Interviewer: What chemical problem does this site pose?

Designer: A nanobody must cover exposed aromatic and aliphatic side chains while accommodating the charged ones among them. The target is an NAD(P)-binding domain-containing protein from Gemmatirosa kalamazoonensis. Every structure and outcome here comes from computation, with nothing measured in an assay.

Interviewer: The target sequence is: MARHGVRRLVAVSAGGVGESLDRCSWAVRRMVATANLGVAYRDLAAMEATLAASDLDWCVVRPVTLVDGEPTGRARPVERYGLFSVVRRADVAAFMLAAAESPSLGSRAVMVGSG

The starting nanobody is: QVQLVETGGGLVQAGGSLRLSCAASGNIDGIDLMGWFRQAPGKQRELVAAINSNGVPVYADSVKGRFTISRDNTKGSVYLQMNSLKPEDTAVYYCAARRRVRPYIYEVYWGRGTQVTVSS

Backbone model:
């Protein structure tokens, strides 16, 4: 992003990054305890930390399991991330565009799944 | 690209046992998670048990100690041994599988389900 003039940012992370692990189902939490989360999750956590330390108006979208498919318009904030919960990439993209049009992003993270 | 077929359902008396099988066919490379859900009439579908590609299982509290999930990685099969069955276990049981198709992109597949009925 261009540094001069940029005040707003919508970014994508993943469900289970940071504090969102507490919003994962009991099954997801147990599986995470035995899984290697890998470099990608560390990179996402670092990106989120950079945004949290910034003075930007930001929104981080944390999708549940991403799948392909035609847009359905059904992406929405969700409270829980289950082992087989899915959301389409195209619907997450549409959610991010709609969020970017909002008057304030709220400098917060939101977990997104299918409605 | 993956089809799941459940077998082994049926009618059994309380205290009895059943073994459910789920066979995956098609492009089974990349399946990293398989599991069993159940849905009783008028209720939401709920996770019963799941098992990852390393053989690590998780169980719903309502079935711990009575049900055992296992898998055969070479066949792409998952099994649910159900012991000490209770009338509240009556439901349609569905197999589910998650397959990584590209980095960070998955497909999730569901079987048609098999009826389990536990009479008192």
């Amino acid at each position: 992003m261009a540094r001069h003039g940029v005040r707003r940012l919508v970014a994508v992370s993943a469900g289970g990054v940071g504090e969102s692990l507490d919003r994962c189902s009991w099954a997801v939490r147990r599986m995470v305890a035995t899984a290697n989360l890998g470099v990608a999750y560390r990179d996402l956590a670092a990106m989120e930390a950079t945004l949290a330390a910034s003075d930007l108006d930001w929104c981080v979208v944390r999708p549940v399991t991403l799948v392909d498919g035609e847009p359905t318009g059904r992406a929405r904030p969700v409270e829980r991330y289950g082992l087989f919960s899915v959301v389409r990439r195209a619907d997450v993209a549409a959610f991010m565009l709609a969020a970017a049009e909002s008057p304030s992003l709220g400098s917060r993270a939101v977990m997104v799944g299918s409605g | 690209q993956v089809q799941l077929v459940e077998t082994g359902g049926g009618l059994v008396q309380a205290g009895g046992s059943l073994r459910l099988s789920c066979a995956a066919s098609g492009n089974i490379d990349g399946i990293d998670l398989m599991g069993w859900f159940r849905q009783a009439p008028g209720k939401q579908r709920e996770l019963v048990a799941a098992i990852n590609s390393n053989g690590v299982p998780v169980y719903a509290d309502s079935v711990k100690g009575r049900f055992t999930i296992s898998r055969d990685n070479t066949k792409g099969s998952v099994y649910l041994q159900m012991n000490s069955l209770k009338p509240e276990d009556t439901a349609v049981y569905y197999c589910a599988a998650r397959r990584r198709v590209r980095p960070y992109i998955y497909e999730v597949y569901w079987g048609r389900g098999t009826q389990v009925t536990v009479s008192s």

Numbering runs sequentially along each chain, without an antibody scheme. The first binder mutant is L33Y+V58G. L33 in CDR1 touches target L83 and F84, and V58 in CDR2 meets target W26, R30 and M31. What happens?

Designer: It ranks higher and becomes the running best. Y33 spans target M31 and L83, while G58 only grazes W26 and R30. Binder N52, V56 and A60 lose contacts, but hydrogen bonds form from the P57 backbone to target R30 and from R98 to target T65. Glycine may let CDR2 settle differently, though either change could be responsible.

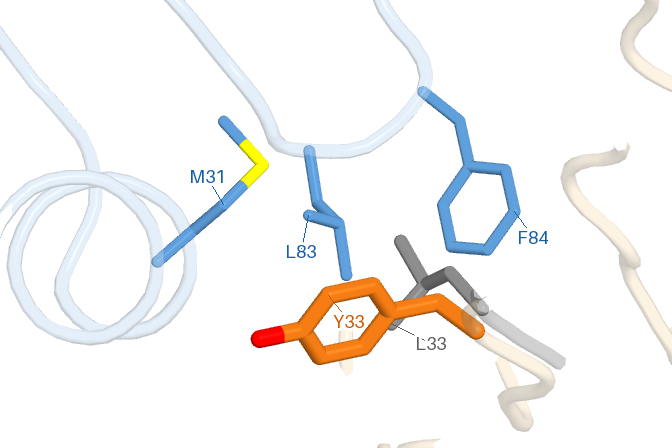
L33Y beside target M31, L83 and F84, with the old side chain gray, the new one orange and target residues blue. Only one of the repeated predictions is pictured each time, with dashes for its possible hydrogen bonds; only those that persist from model to model count as bonds in the text.

Interviewer: What about Y33R+G35V? Y33 lies against target M31 and L83, and G35 skims target F84.

Designer: It ranks far lower, and the binder cannot be placed reliably. Arginine may put charge on a nonpolar patch, or valine may crowd F84.

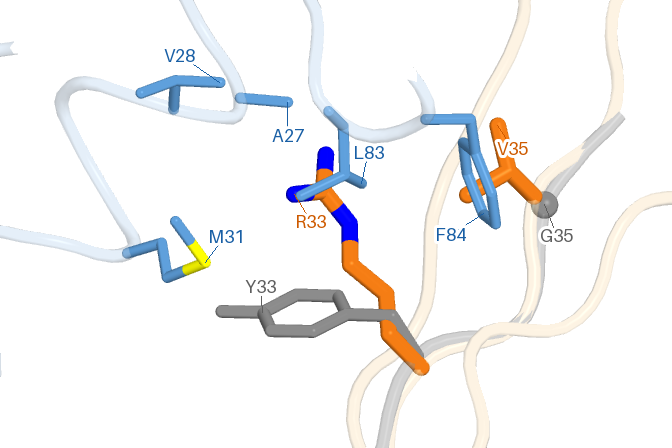
Y33R+G35V laid onto the earlier design's pose, near target M31, L83 and F84.

Interviewer: And D29S+Y33L+I105V? Binder D29 has no steady partner, Y33 covers its patch, and I105 in CDR3 meets target L66, V67 and R89.

Designer: The modelled interface deteriorates. L33 reaches target M31, L83 and F84, and binder V56 finds R30, but V105 loses L66. The shorter valine may fit that strand less well.

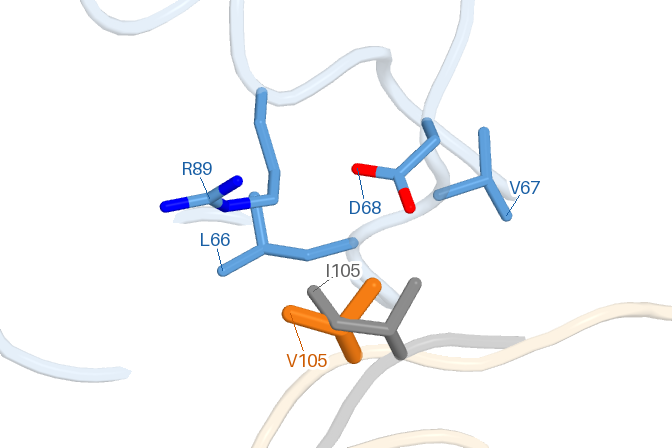
I105V with target L66, V67, D68 and R89.

Interviewer: M34V+I105K replaces that same isoleucine, along with binder M34, which brushes target F84. How does it fare?

Designer: It is predicted to bind much more weakly. V34 has no stable contact, and K105 trades target L66, V67 and R89 for a salt bridge to D68. Binder Y104 adds a backbone hydrogen bond to R89. These polar gains probably fail to replace the lost nonpolar packing.

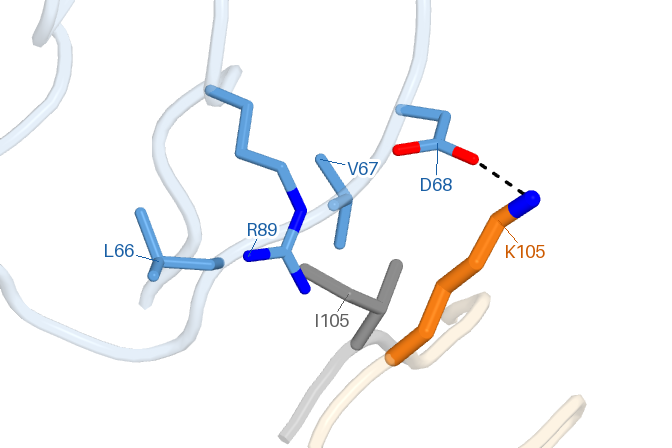
I105K with target L66, V67, D68 and R89.

Interviewer: Take Y33K+A96L. The tyrosine covers target M31 and L83, and binder A96 sits against target F84.

Designer: This ranks far lower, with no dependable placement from which to read contacts. Lysine may suit the greasy patch poorly, and leucine may take space that F84 needs.

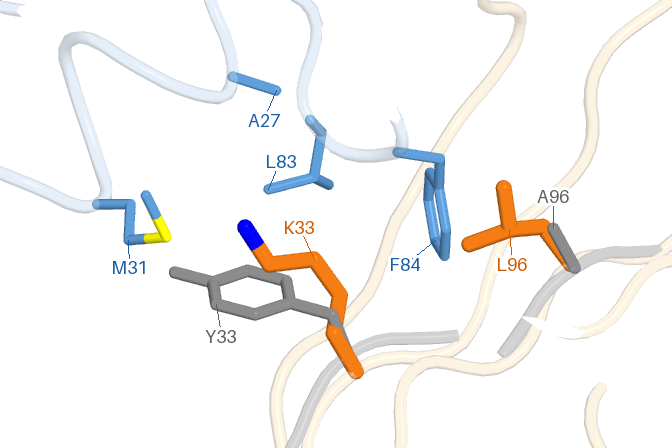
Y33K+A96L laid onto the earlier design's pose, near target M31, L83 and F84.

Interviewer: How about N52Y+I105V? N52 in CDR2 now has no regular partner, while I105 touches target L66, V67 and R89.

Designer: The modelled interface deteriorates sharply. Y52 only grazes target A35, V105 again loses L66, and binder R98 loses its hydrogen bond to T65, although Y104 gains A40. A loosened hold on the strand is a plausible cause.

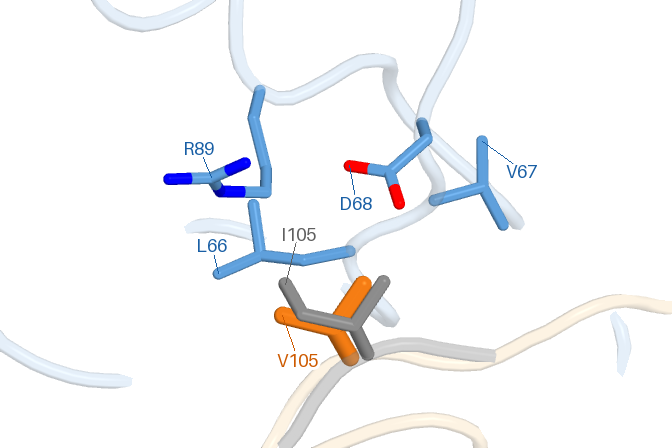
I105V beside target L66, V67, D68 and R89.

Interviewer: Next is N52Y+Y59Q+R98K. Binder N52 is unengaged, Y59 brushes target W26, and R98 hydrogen-bonds to target T65 while resting on F84.

Designer: It is predicted to bind more tightly, so all three changes enter the running best. Y52 now lies against target R30 and M31 and hydrogen-bonds to the A27 backbone. K98 keeps the arginine's contacts, nestles against T65 and adds a hydrogen bond to the L83 backbone. Q59 still skims W26, and binder A60 and Y104 pick up W26 and A40 respectively. Since N52Y also appears in the previous mutant, its value seems to depend on its companions.

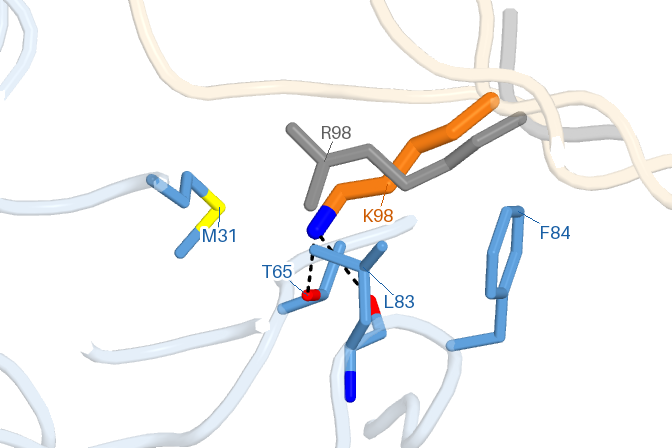
R98K with target M31, T65, L83 and F84.

Interviewer: From there, Y33L+A97S+I105Y? Y33 touches target M31 and L83, A97 grazes F84, and I105 meets L66 and R89.

Designer: It ranks much lower, and the prediction settles on no trustworthy arrangement. Tyrosine may be too bulky at 105, but there are no contacts to separate the causes.

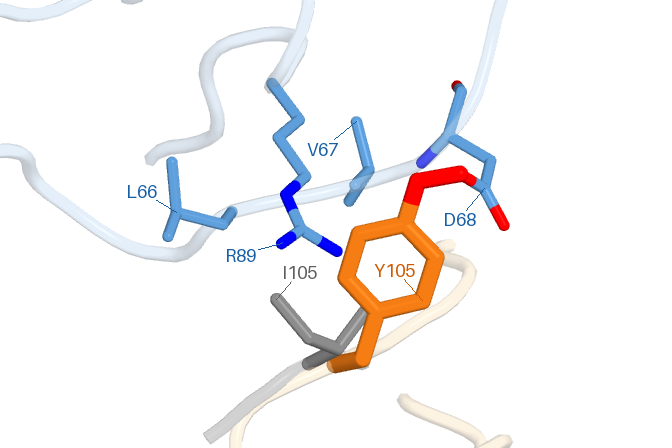
I105Y with target L66, V67, D68 and R89.

Interviewer: What of Y52F+Y104W? Y52 has its hydrogen bond to target A27 and touches R30 and M31. Y104 in CDR3 rests on target L37 and A40.

Designer: The modelled interface improves, making this the running best. F52 gives up the hydrogen bond but contacts target W26, A27, R30 and M31. W104 leaves L37 and lies among A14, A40, Y41 and L44. Both rings plausibly bury more nonpolar surface, and neither can take sole credit.

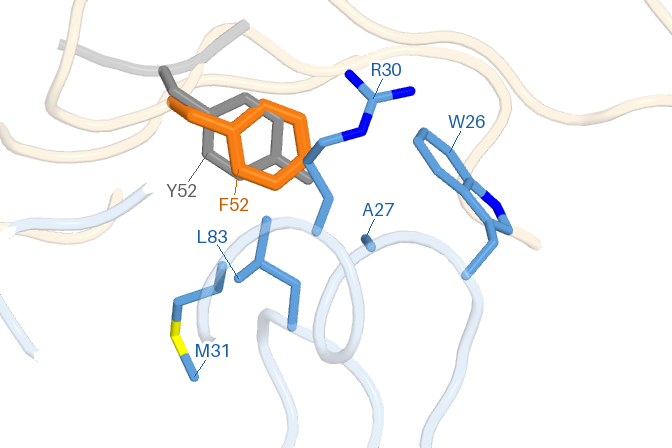
Y52F with target W26, A27, R30 and M31.

Interviewer: Y33L+F52D replaces the binder's ring on target M31 and L83 and its ring on the W26 helix. The result?

Designer: Predicted binding is far weaker. L33 retains only L83, and D52 has no lasting contact. Both positions let go of M31, and a carboxylate is probably costly to bury there.

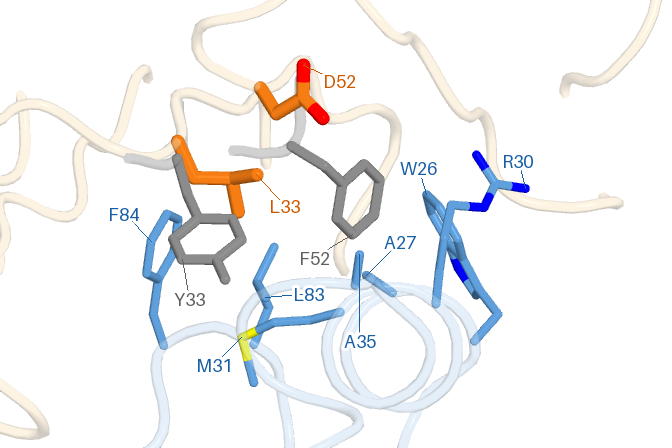
Y33L+F52D with target W26, A27, R30, M31 and L83.

Interviewer: And Y33F+G35D+Y106K? Y33 spans target M31 and L83, and G35 skims F84. Binder Y106 touches target T65 and pairs backbone to backbone with L66.

Designer: It ranks far lower, leaving the binding geometry uncertain. Aspartate beside the F84 ring is a reasonable suspect, though losing either tyrosine could matter too.

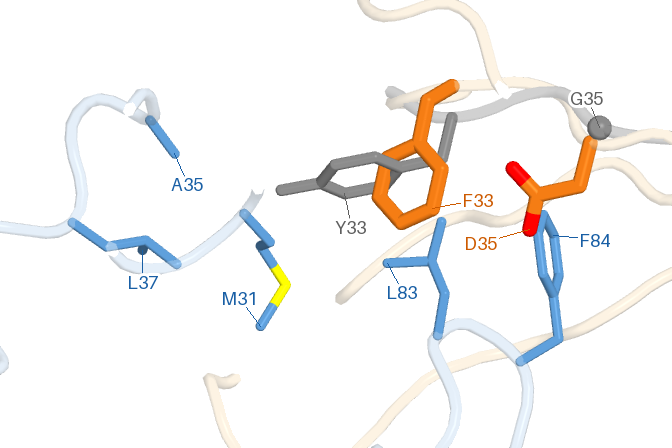
Y33F+G35D laid onto the earlier design's pose, near target M31, L83 and F84.

Interviewer: Consider F52W+Y106E, with F52 on the target's W26 helix and Y106 along its T65 and L66.

Designer: The modelled interface deteriorates greatly. W52 keeps only R30, whereas E106 preserves both the T65 contact and the backbone hydrogen bond, and binder K98 gains packing against L83. That suggests tryptophan fits the helix poorly, although glutamate's charge may also cost something.

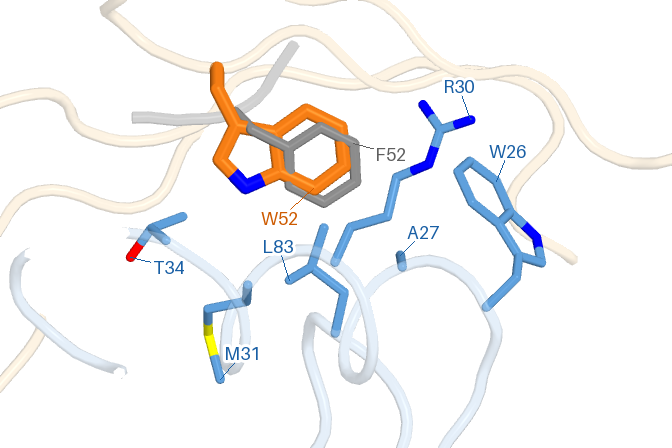
F52W with target W26, A27, R30 and M31.

Interviewer: What does G35S+S53T do? Binder G35 lightly touches target F84, and S53 has no steady partner.

Designer: It ranks about the same, so the running best stays. S35 sits against F84 and T53 brushes target T34, while binder Y33 loses L83. There appears to be room for a small side chain at 35.

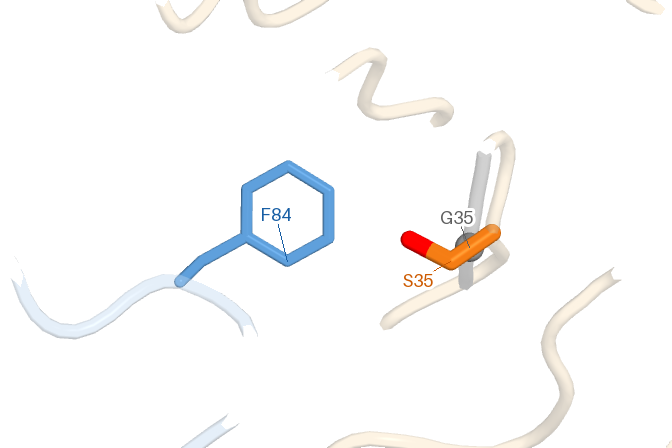
G35S beside target F84.

Interviewer: Then F52Y+V108G? F52 covers the helix, and V108 in CDR3 contacts target F84 and V86.

Designer: This mutant ranks far lower and has no reliable docked position. An earlier running best accommodates Y52, so the likelier cause is removing valine, which strips nonpolar cover and may loosen CDR3.

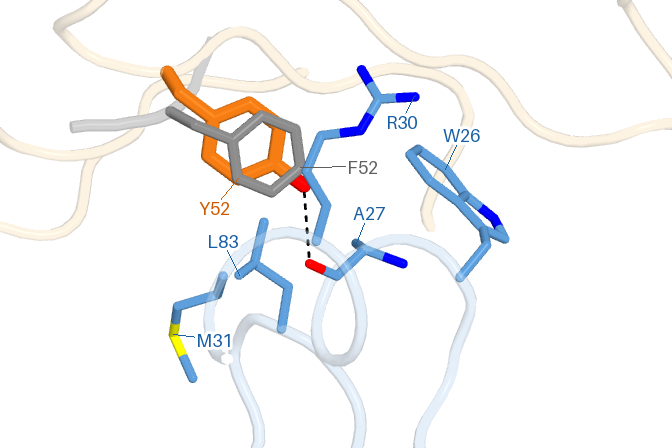
F52Y with target W26, A27, R30 and M31.

Interviewer: How does G35Y+F52Y+I105F compare? G35 is next to target F84, F52 is on the helix, and I105 now touches target L66 and V67.

Designer: It ranks much lower, and no convincing complex emerges. Rings at 35 and 105 may overfill their spaces, but that is an inference from size alone.

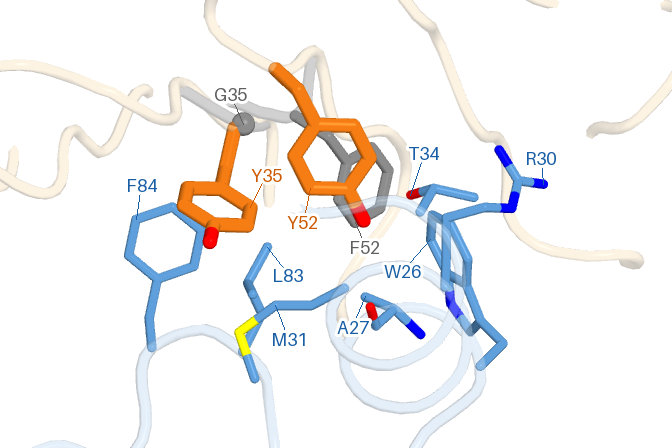
G35Y+F52Y laid onto the earlier design's pose, near target W26, R30, M31 and F84.

Interviewer: And Y33F+F52E? Y33 contacts target M31 and L83, and F52 contacts W26, A27, R30 and M31.

Designer: It is predicted to bind more weakly. F33 keeps the tyrosine's partners, while E52 merely grazes target T34. As with aspartate, losing the ring's packing at 52 is the likely cost.

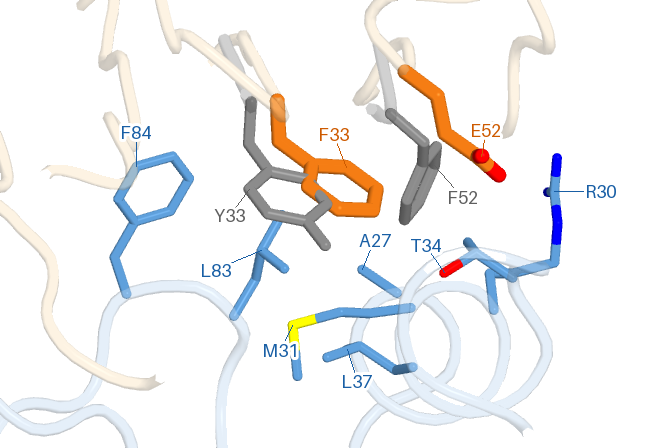
Y33F+F52E with target A27, R30, M31, T34 and L83.

Interviewer: Which design is best overall?

Designer: The one carrying L33Y+N52F+V58G+Y59Q+R98K+Y104W. It ranks far higher than the start, and its interface is predicted with confidence.

Its sequence is: QVQLVETGGGLVQAGGSLRLSCAASGNIDGIDYMGWFRQAPGKQRELVAAIFSNGVPGQADSVKGRFTISRDNTKGSVYLQMNSLKPEDTAVYYCAAKRRVRPWIYEVYWGRGTQVTVSS

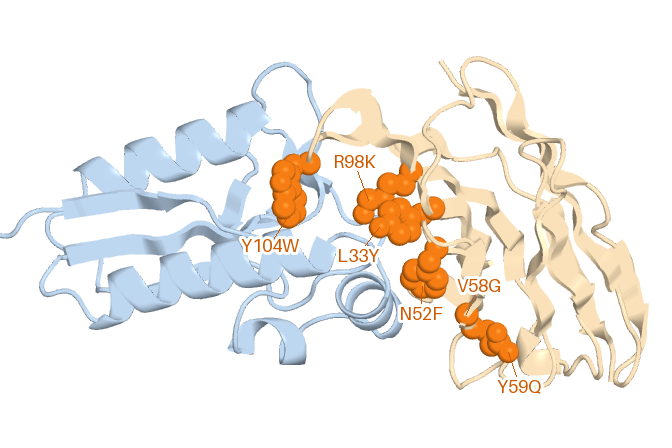
The whole final complex, with the target pale blue, the binder pale orange and side chains that differ from the start as orange spheres.

Interviewer: So what does this target want from a binder?

Designer: The predictions favor well-sized nonpolar side chains supported by hydrogen bonds. On the binder, that means tyrosine at 33 across target M31 and L83, phenylalanine at 52 on the W26 helix, and tryptophan at 104 among A14, A40, Y41 and L44. Binder F37, A96, V108 and W110 surround target F84, with K98 bonding to T65 and the L83 backbone. Along the target strand, I105 supplies packing and Y106 a backbone hydrogen bond, while binder R102 forms a salt bridge with nearby D68. Glycine at 58 accompanies the bond from the P57 backbone to target R30.

The predictions disfavor mutants with charge at 33, 52 or 105, tryptophan at 52, anything larger than serine at 35, leucine at 96, valine or a ring at 105, or glycine at 108. Every mutant combines changes, so these preferences for individual positions remain inferences.